Side-chain swaps in an antibody against a Paraburkholderia response regulator

The target is a response regulator from Paraburkholderia, with this sequence: MLVADDDENGGGALAAYLSLEDMEARAVKSCDEALMVCAAWQPDVTVLDIMMPVYDGFHTARELRKRFDRDLAIVAYTATDSVFVRANPAGALFDAYCQKGTAPAHLVKFLYRLLKKEDGARHGGP

The starting antibody Fv, numbered sequentially along each chain, is: VH: EVQLVQSGAEVKKPGESLKISCKGSGYTFTNHRIAWVRQMPGKGLEWMGMINPRLLRSRYSPSFQGQVTISADKSITTAYLQWSSLKASDTAMYYCARFHKGLTSTLDYWGQGTLVTVSS VL: DIVMTQTPLSSPVTLGQPASISCRSSQSLTVYEGHISLSWLQQRPGQPPRLLIYKGSNRFSGVPDRFSGSGAGTDFTLKISRVEAEDVGVYYCMQTGNGKATFGGGTKVEIK

Modelled complex:
Amino acid sequence: MLVADDDENGGGALAAYLSLEDMEARAVKSCDEALMVCAAWQPDVTVLDIMMPVYDGFHTARELRKRFDRDLAIVAYTATDSVFVRANPAGALFDAYCQKGTAPAHLVKFLYRLLKKEDGARHGGP
Amino acid sequence: EVQLVQSGAEVKKPGESLKISCKGSGYTFTNHRIAWVRQMPGKGLEWMGMINPRLLRSRYSPSFQGQVTISADKSITTAYLQWSSLKASDTAMYYCARFHKGLTSTLDYWGQGTLVTVSS
Amino acid sequence: DIVMTQTPLSSPVTLGQPASISCRSSQSLTVYEGHISLSWLQQRPGQPPRLLIYKGSNRFSGVPDRFSGSGAGTDFTLKISRVEAEDVGVYYCMQTGNGKATFGGGTKVEIK
Repeated sequence: MLVADDDENGGGALAAYLSLEDMEARAVKSCDEALMVCAAWQPDVTVLDIMMPVYDGFHTARELRKRFDRDLAIVAYTATDSVFVRANPAGALFDAYCQKGTAPAHLVKFLYRLLKKEDGARHGGP
Repeated sequence: EVQLVQSGAEVKKPGESLKISCKGSGYTFTNHRIAWVRQMPGKGLEWMGMINPRLLRSRYSPSFQGQVTISADKSITTAYLQWSSLKASDTAMYYCARFHKGLTSTLDYWGQGTLVTVSS
Repeated sequence: DIVMTQTPLSSPVTLGQPASISCRSSQSLTVYEGHISLSWLQQRPGQPPRLLIYKGSNRFSGVPDRFSGSGAGTDFTLKISRVEAEDVGVYYCMQTGNGKATFGGGTKVEIK
């Protein structure tokens, strides 16, 4: 799990929280740093803030798809309104959107579903 | 101990289908991408593609896009390489290899190989 | 796409003498905080490839001290300080910095 957020304290706290949820997580604070870490580490999911200085989350998502194709998932995690995200042509590159300001547990539940950590079809079970 | 054990050698005719396997053990299967590598007789190594077994998402070299299918079954920690219609030019040794987890990007453990022979 | 070029194609060597293999990439392989996405593989006759060197210069577990890797950026070298009979085989450089593997063409080391 890679968290890209220019708010170093917020990104670091989220990465620490995810690590307590049995996820290997790292935080970066820029698009360039995200691309460099992905080249070395190759996370399953990148959680991107849209509003980052110099290169935003849309640019970062575009670069990630160009270099790594679809072998990783990209989640928008931002205060930015979902209408704004969906209106951007690069918005289609995200696998999901999660708004900041909700409890981190909501993001964790979402990430568990995305990663399918309890995978395997349950047959016949309620 | 990390092991990648591949299915046995195959002798096939052109037009037949084939699915070969790579079973991982001694590690958490979903934490590591699995690459497939072709080696034609007397030739070098060619990256065919890979799978992220956690997301079940595959990526292909342009040379192999549409030619093969890479898949995995998490429940038996096994990755697969599959042809719907073999050609004589598919005669080669096929290896699976594991991507290392963490900041060391490399192929750290390799399977023993599966020899595929396609002849009339 | 990254192109990996190895030289020489063949390296016949006298037992106990050094061997040196070069690998050149079309792009820098420095990816993050000085991490180098360049590895060296050995393939002995009739065997699968095995990892020798990763991150440009780090020996993998069980690899003898006579193997060393060096270089940075686009130019890398594998050295065998004293070639032994068991070192016969083909050596490949490999880059993995773009989420896939790219191999050099291979260098055959053999005893003359």

All structures here are computed models, and the binding outcomes drawn from them are predictions rather than measurements.

The first candidate combines heavy-chain R54N and S105P. Arg54 forms a salt bridge with the target's Asp44 and rests against its Leu115, while Ser105 hydrogen-bonds to the target's Gln42 and, backbone to backbone, its Ala40. Bearing these swaps, the binder is predicted to bind far less strongly. It has no reliable placement, so any reason is an inference: asparagine cannot form the salt bridge, and proline restricts the loop and has no hydrogen bond to donate.

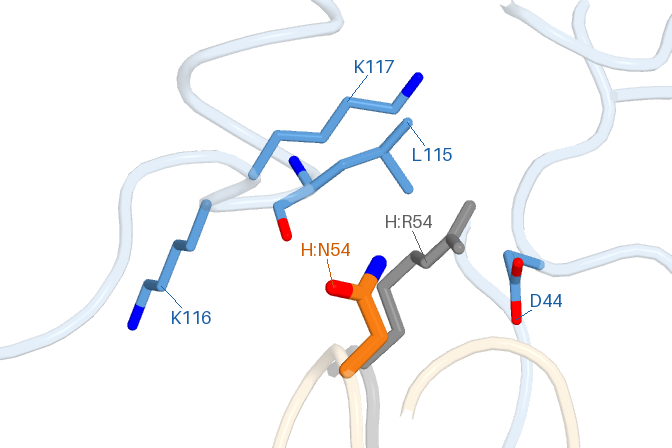
Heavy-chain R54N is overlaid on the earlier design's pose, with the old side chain gray, the new one orange, and target Asp44, Leu115, Lys116 and Lys117 blue. Here and below, any dashes link polar atoms that lie close in one sampled model; the text counts only contacts that most of the models share.

The next candidate pairs heavy-chain R54N, at the same salt bridge, with light-chain V31A, where valine lies against the target's Ala39 and Ala40. Consider the prediction for this pair, which is much weaker binding than the start. Again no pose can be trusted. Suspicion falls on the shared R54N, although it is never tested alone.

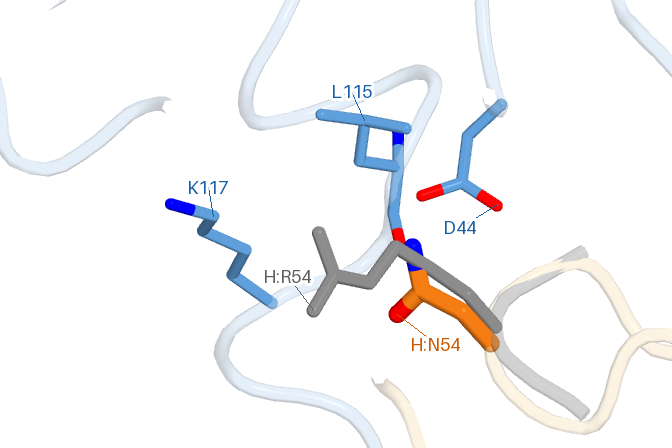
Heavy-chain R54N is overlaid on the earlier design's pose beside target Asp44, Leu115 and Lys117.

Light-chain Y32L and N98R replace a tyrosine touching the target's Met36 and Val37 and an asparagine grazing its Arg67 and Phe68. For this variant, the predicted strength of binding shrinks, and the start remains the best design so far. The new contacts are uncertain, but an arginine placed near the target's Arg67 may be repelled.

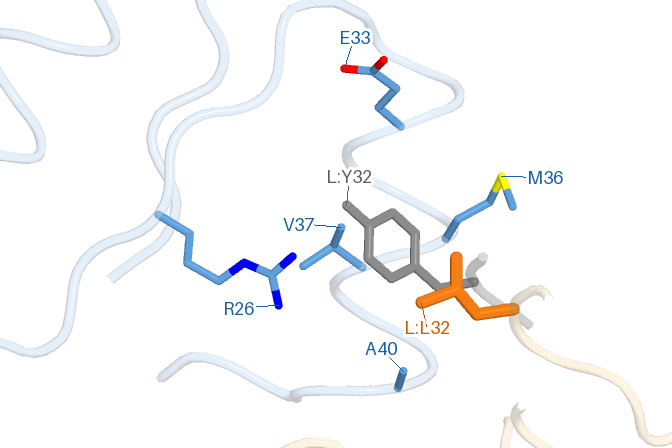
Light-chain Y32L is shown with target Met36, Val37 and nearby residues.

Heavy-chain F99T and S105N change a phenylalanine that only brushes the target's Gln42 and the serine bonded to its Ala40 and Gln42. If tested, this candidate should come out ahead of the start, and both swaps are carried forward. Asn105 hydrogen-bonds to the backbone of the target's Cys38, Ala39 and Gln42, while Thr99 makes no lasting contact. Heavy-chain Lys101 trades the target's Glu24 for its Trp41, and heavy-chain Met50 and Leu103 lose contacts. An amide plausibly suits the exposed backbone where this target helix ends, though the two swaps cannot be separated.

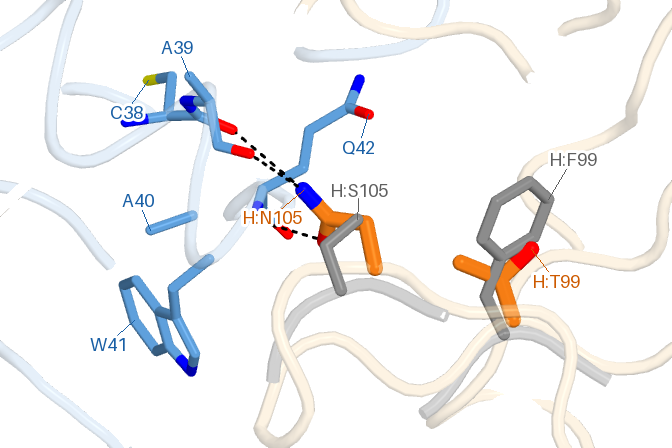
Heavy-chain S105N and F99T are shown with target Cys38 through Gln42.

Now take heavy-chain R57E and R59S. Arg57 forms a salt bridge with the target's Asp95 and bonds to the backbone of its Arg70 and Leu72, despite positive charges nearby. Arg59 bonds to the target's Arg67 backbone and lies along its Phe68, Asp69 and Asp71. With these swaps, the binder is expected to bind less strongly than the best design so far. Glu57 pairs with the target's Lys117 and Ser59 bonds to its Asp71, which apparently does not make up for what the longer arginines reached.

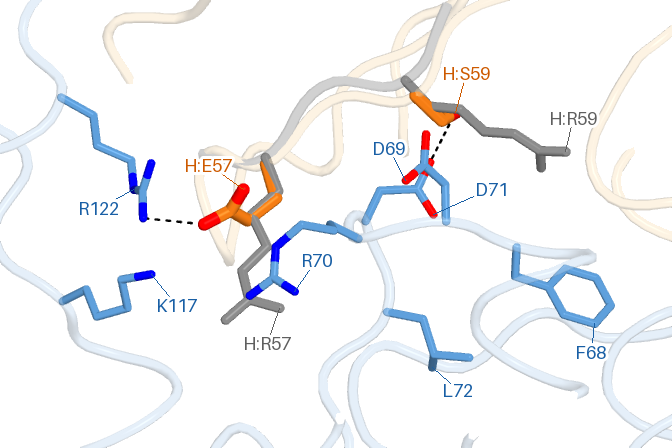
Heavy-chain R57E and R59S are shown with target Phe68 through Leu72, Lys117 and Arg122.

Light-chain V31T and G99I alter the valine on the target's Ala39 and Ala40 and a glycine just within reach of its Gln42, Arg67 and Phe68. Consider their computed effect, which is to worsen binding greatly. The model settles on no dependable pose. Isoleucine may not fit where glycine sat, or threonine's hydroxyl may suit the alanine patch poorly.

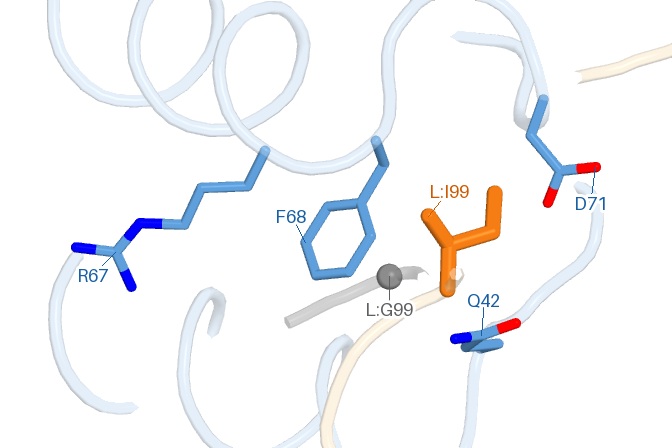
Light-chain G99I is shown with target Gln42, Arg67, Phe68 and Asp71.

Heavy-chain T104G comes with light-chain S37V. Thr104 shares a backbone hydrogen bond with the target's Ala40, and Ser37 has no consistent contact. For this variant, the predicted strength of binding grows, and both swaps are kept. Val37 now sits against the target's Ala40, which Gly104 hardly reaches and light-chain Val31 leaves. A nonpolar side chain suits alanine's methyl group, and glycine may make room for it.

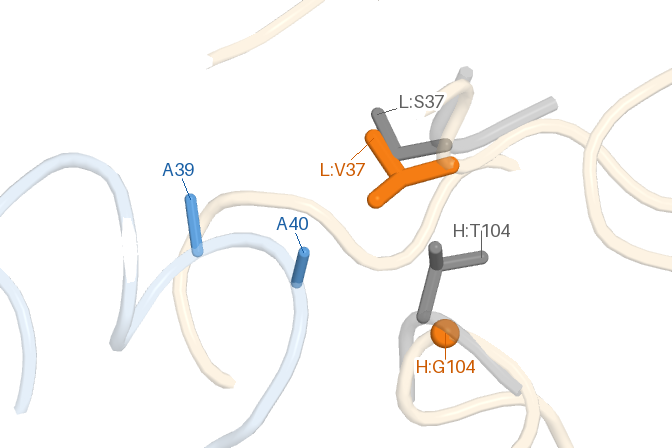
Heavy-chain T104G and light-chain S37V are shown with target Ala39 and Ala40.

Heavy-chain K101L and G104L replace the lysine lying on the target's Trp41 and the glycine beside its Ala40. If tested, this candidate should fall far behind the best design so far. No trustworthy pose shows why, but leucine at 104 could crowd the interface, and leucine at 101 removes a positive charge near acidic target residues.

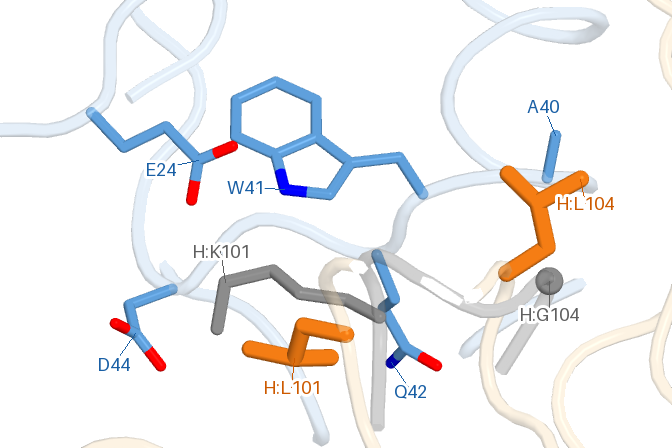
Heavy-chain K101L and G104L are shown with target Glu24, Ala40, Trp41, Gln42 and Asp44.

Heavy-chain R57E and G104R change the arginine paired with the target's Asp95 and that same glycine. Bearing both, the binder is predicted to bind far less strongly. Glu57 finds the target's Arg122, Arg104 touches its Ala40, and heavy-chain Arg33 gains a salt bridge to its Asp44. Both R57E candidates lose the Asp95 pairing and the backbone bonds from position 57, which suggests that new salt bridges elsewhere are a poor substitute.

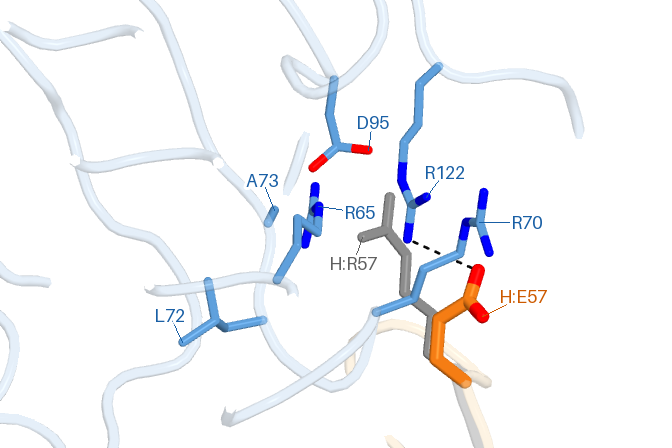
Heavy-chain R57E is shown with target residues including Arg70, Leu72, Asp95 and Arg122.

Next are heavy-chain P53S and R59S. Pro53 has no stable contact, while Arg59 runs along the target's Arg67, Phe68, Asp69 and Asp71. Consider the result in the model, which leaves binding about the same, so neither swap is kept. Ser53 also stays off the target, and Ser59 retains only its Asp69. Added contact between heavy-chain Arg57 and the target's Asp71 and Ala73 may compensate. Since R59S is tolerated here, R57E looks the likelier culprit in their earlier pairing.

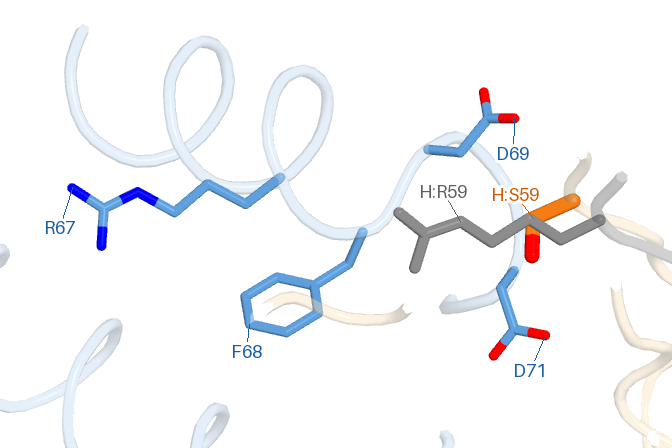
Heavy-chain R59S is shown with target Arg67, Phe68, Asp69 and Asp71.

Heavy-chain L55R and R59V replace a leucine nestled against the target's Leu72 and Ala73 and the arginine bonded to its Arg67 backbone. For this variant, computed binding strength shrinks. Arg55 bonds to the backbone of the target's Arg70 and Asp71, and Val59 touches its Asp69 and Asp71. Heavy-chain Arg33 and Asn52 lose their own bonds to that Asp71 backbone, so the new arginine may be competing with its neighbours.

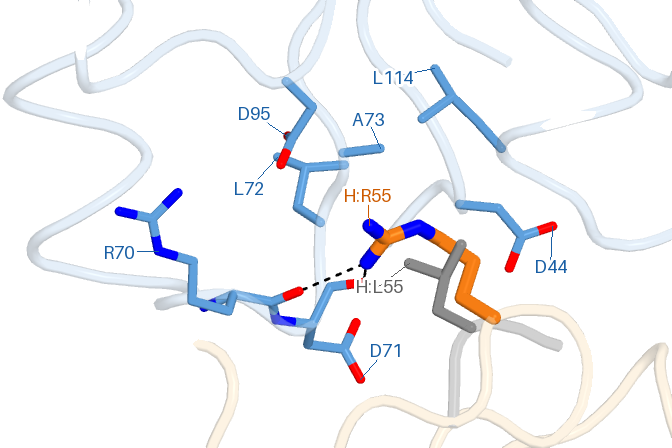
Heavy-chain L55R is shown with target Arg70 through Ala73 and surrounding residues.

Light-chain Y32L and G97A change the tyrosine on the target's Met36 and Val37 and a glycine skimming its Ala39. If tested, this candidate should come out about level with the best design so far, which stays in place. Leu32 keeps the tyrosine's partners, suggesting that nonpolar contact is enough there, and Ala97 still scarcely meets the target. This points toward N98R as the trouble in the earlier Y32L candidate.

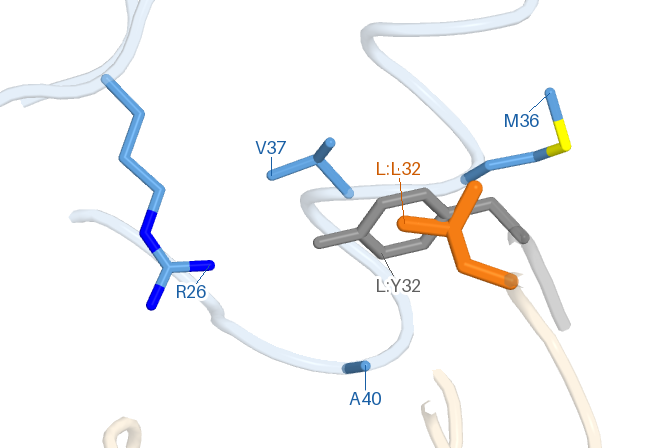
Light-chain Y32L is shown with target Arg26, Met36, Val37 and Ala40.

Light-chain G97L and N98W alter two residues in only glancing contact, Gly97 with the target's Ala39 and Asn98 with its Arg67 and Phe68. Bearing these swaps, the binder is predicted to bind more strongly, and both are carried forward. Leu97 rests on the target's Ala39. Trp98 spreads over the target's Leu35, Cys38, Ala39, Arg67 and Phe68 and makes a backbone hydrogen bond with that alanine. Heavy-chain Arg33 gains a salt bridge to the target's Asp44, while heavy-chain Asn105 loses its bonds to target Cys38 and Ala39. Burying this largely nonpolar patch between two helices probably outweighs the loss, though neither swap is tested alone.

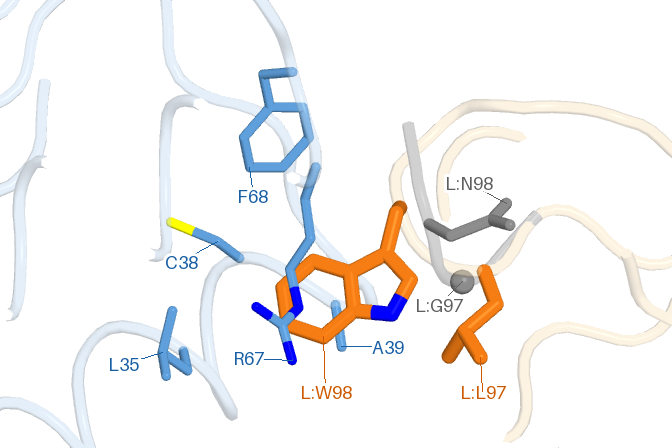
Light-chain N98W and G97L are shown with target Leu35, Cys38, Ala39, Arg67 and Phe68.

Heavy-chain L56T and R59H replace a leucine with no regular contact and the arginine touching the target's Arg67, Phe68 and Asp71. Consider their predicted effect, which is to worsen binding. Thr56 remains off the target, and His59 keeps only its Asp71. Histidine may fit this spot poorly, but serine gave up similar contacts without evident cost, so the contacts do not fully explain the result.

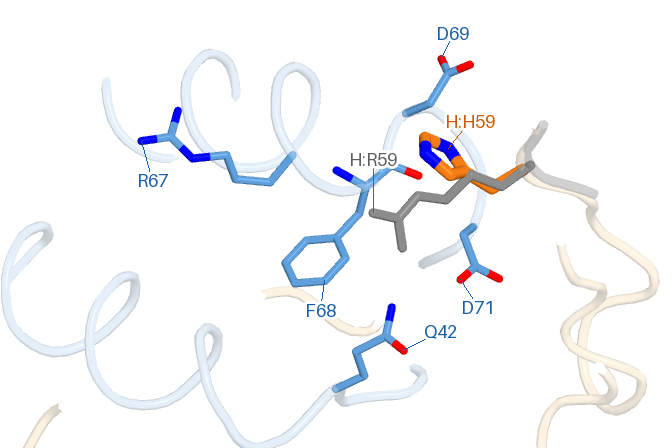
Heavy-chain R59H is shown with target Gln42, Arg67, Phe68, Asp69 and Asp71.

The best design overall carries heavy-chain F99T, T104G and S105N with light-chain S37V, G97L and N98W. It is predicted to bind far better than the start, with moderate confidence in the modelled interface. Its sequence is: VH: EVQLVQSGAEVKKPGESLKISCKGSGYTFTNHRIAWVRQMPGKGLEWMGMINPRLLRSRYSPSFQGQVTISADKSITTAYLQWSSLKASDTAMYYCARTHKGLGNTLDYWGQGTLVTVSS VL: DIVMTQTPLSSPVTLGQPASISCRSSQSLTVYEGHIVLSWLQQRPGQPPRLLIYKGSNRFSGVPDRFSGSGAGTDFTLKISRVEAEDVGVYYCMQTLWGKATFGGGTKVEIK

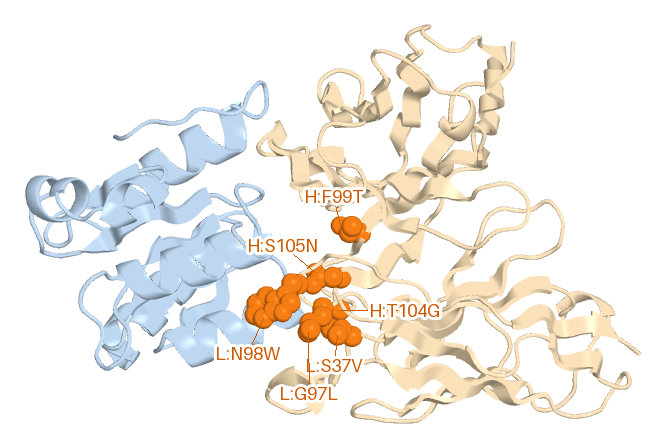
The whole final complex is shown with the target pale blue, the binder pale orange, and side chains that differ from the start as orange spheres.

The predictions favor a binder that matches two kinds of surface. The target's acidic loop residues Asp44, Asp71 and Asp95, and the backbone around them, call for long, positive hydrogen-bond donors. Heavy-chain Arg33, Arg54 and Arg57 supply these, supported by polar Asn52 and nonpolar Leu55. Heavy-chain Arg59 is less clearly required, though no candidate replacing it comes out ahead.

The target's helical patch from Leu35 to Ala40, together with its Phe68, favors nonpolar cover from light-chain Val31, Val37, Leu97 and Trp98, with tyrosine or leucine at light-chain 32. Beside that patch, the favored heavy chain has lysine at 101, glycine at 104 and an amide at 105. Because the swaps come in pairs, each warning is tentative, but the predictions argue against removing or reversing the positive charge at heavy-chain 54 and 57, arginine at heavy-chain 55 or light-chain 98, proline at heavy-chain 105, and bulk at heavy-chain 104 or light-chain 99.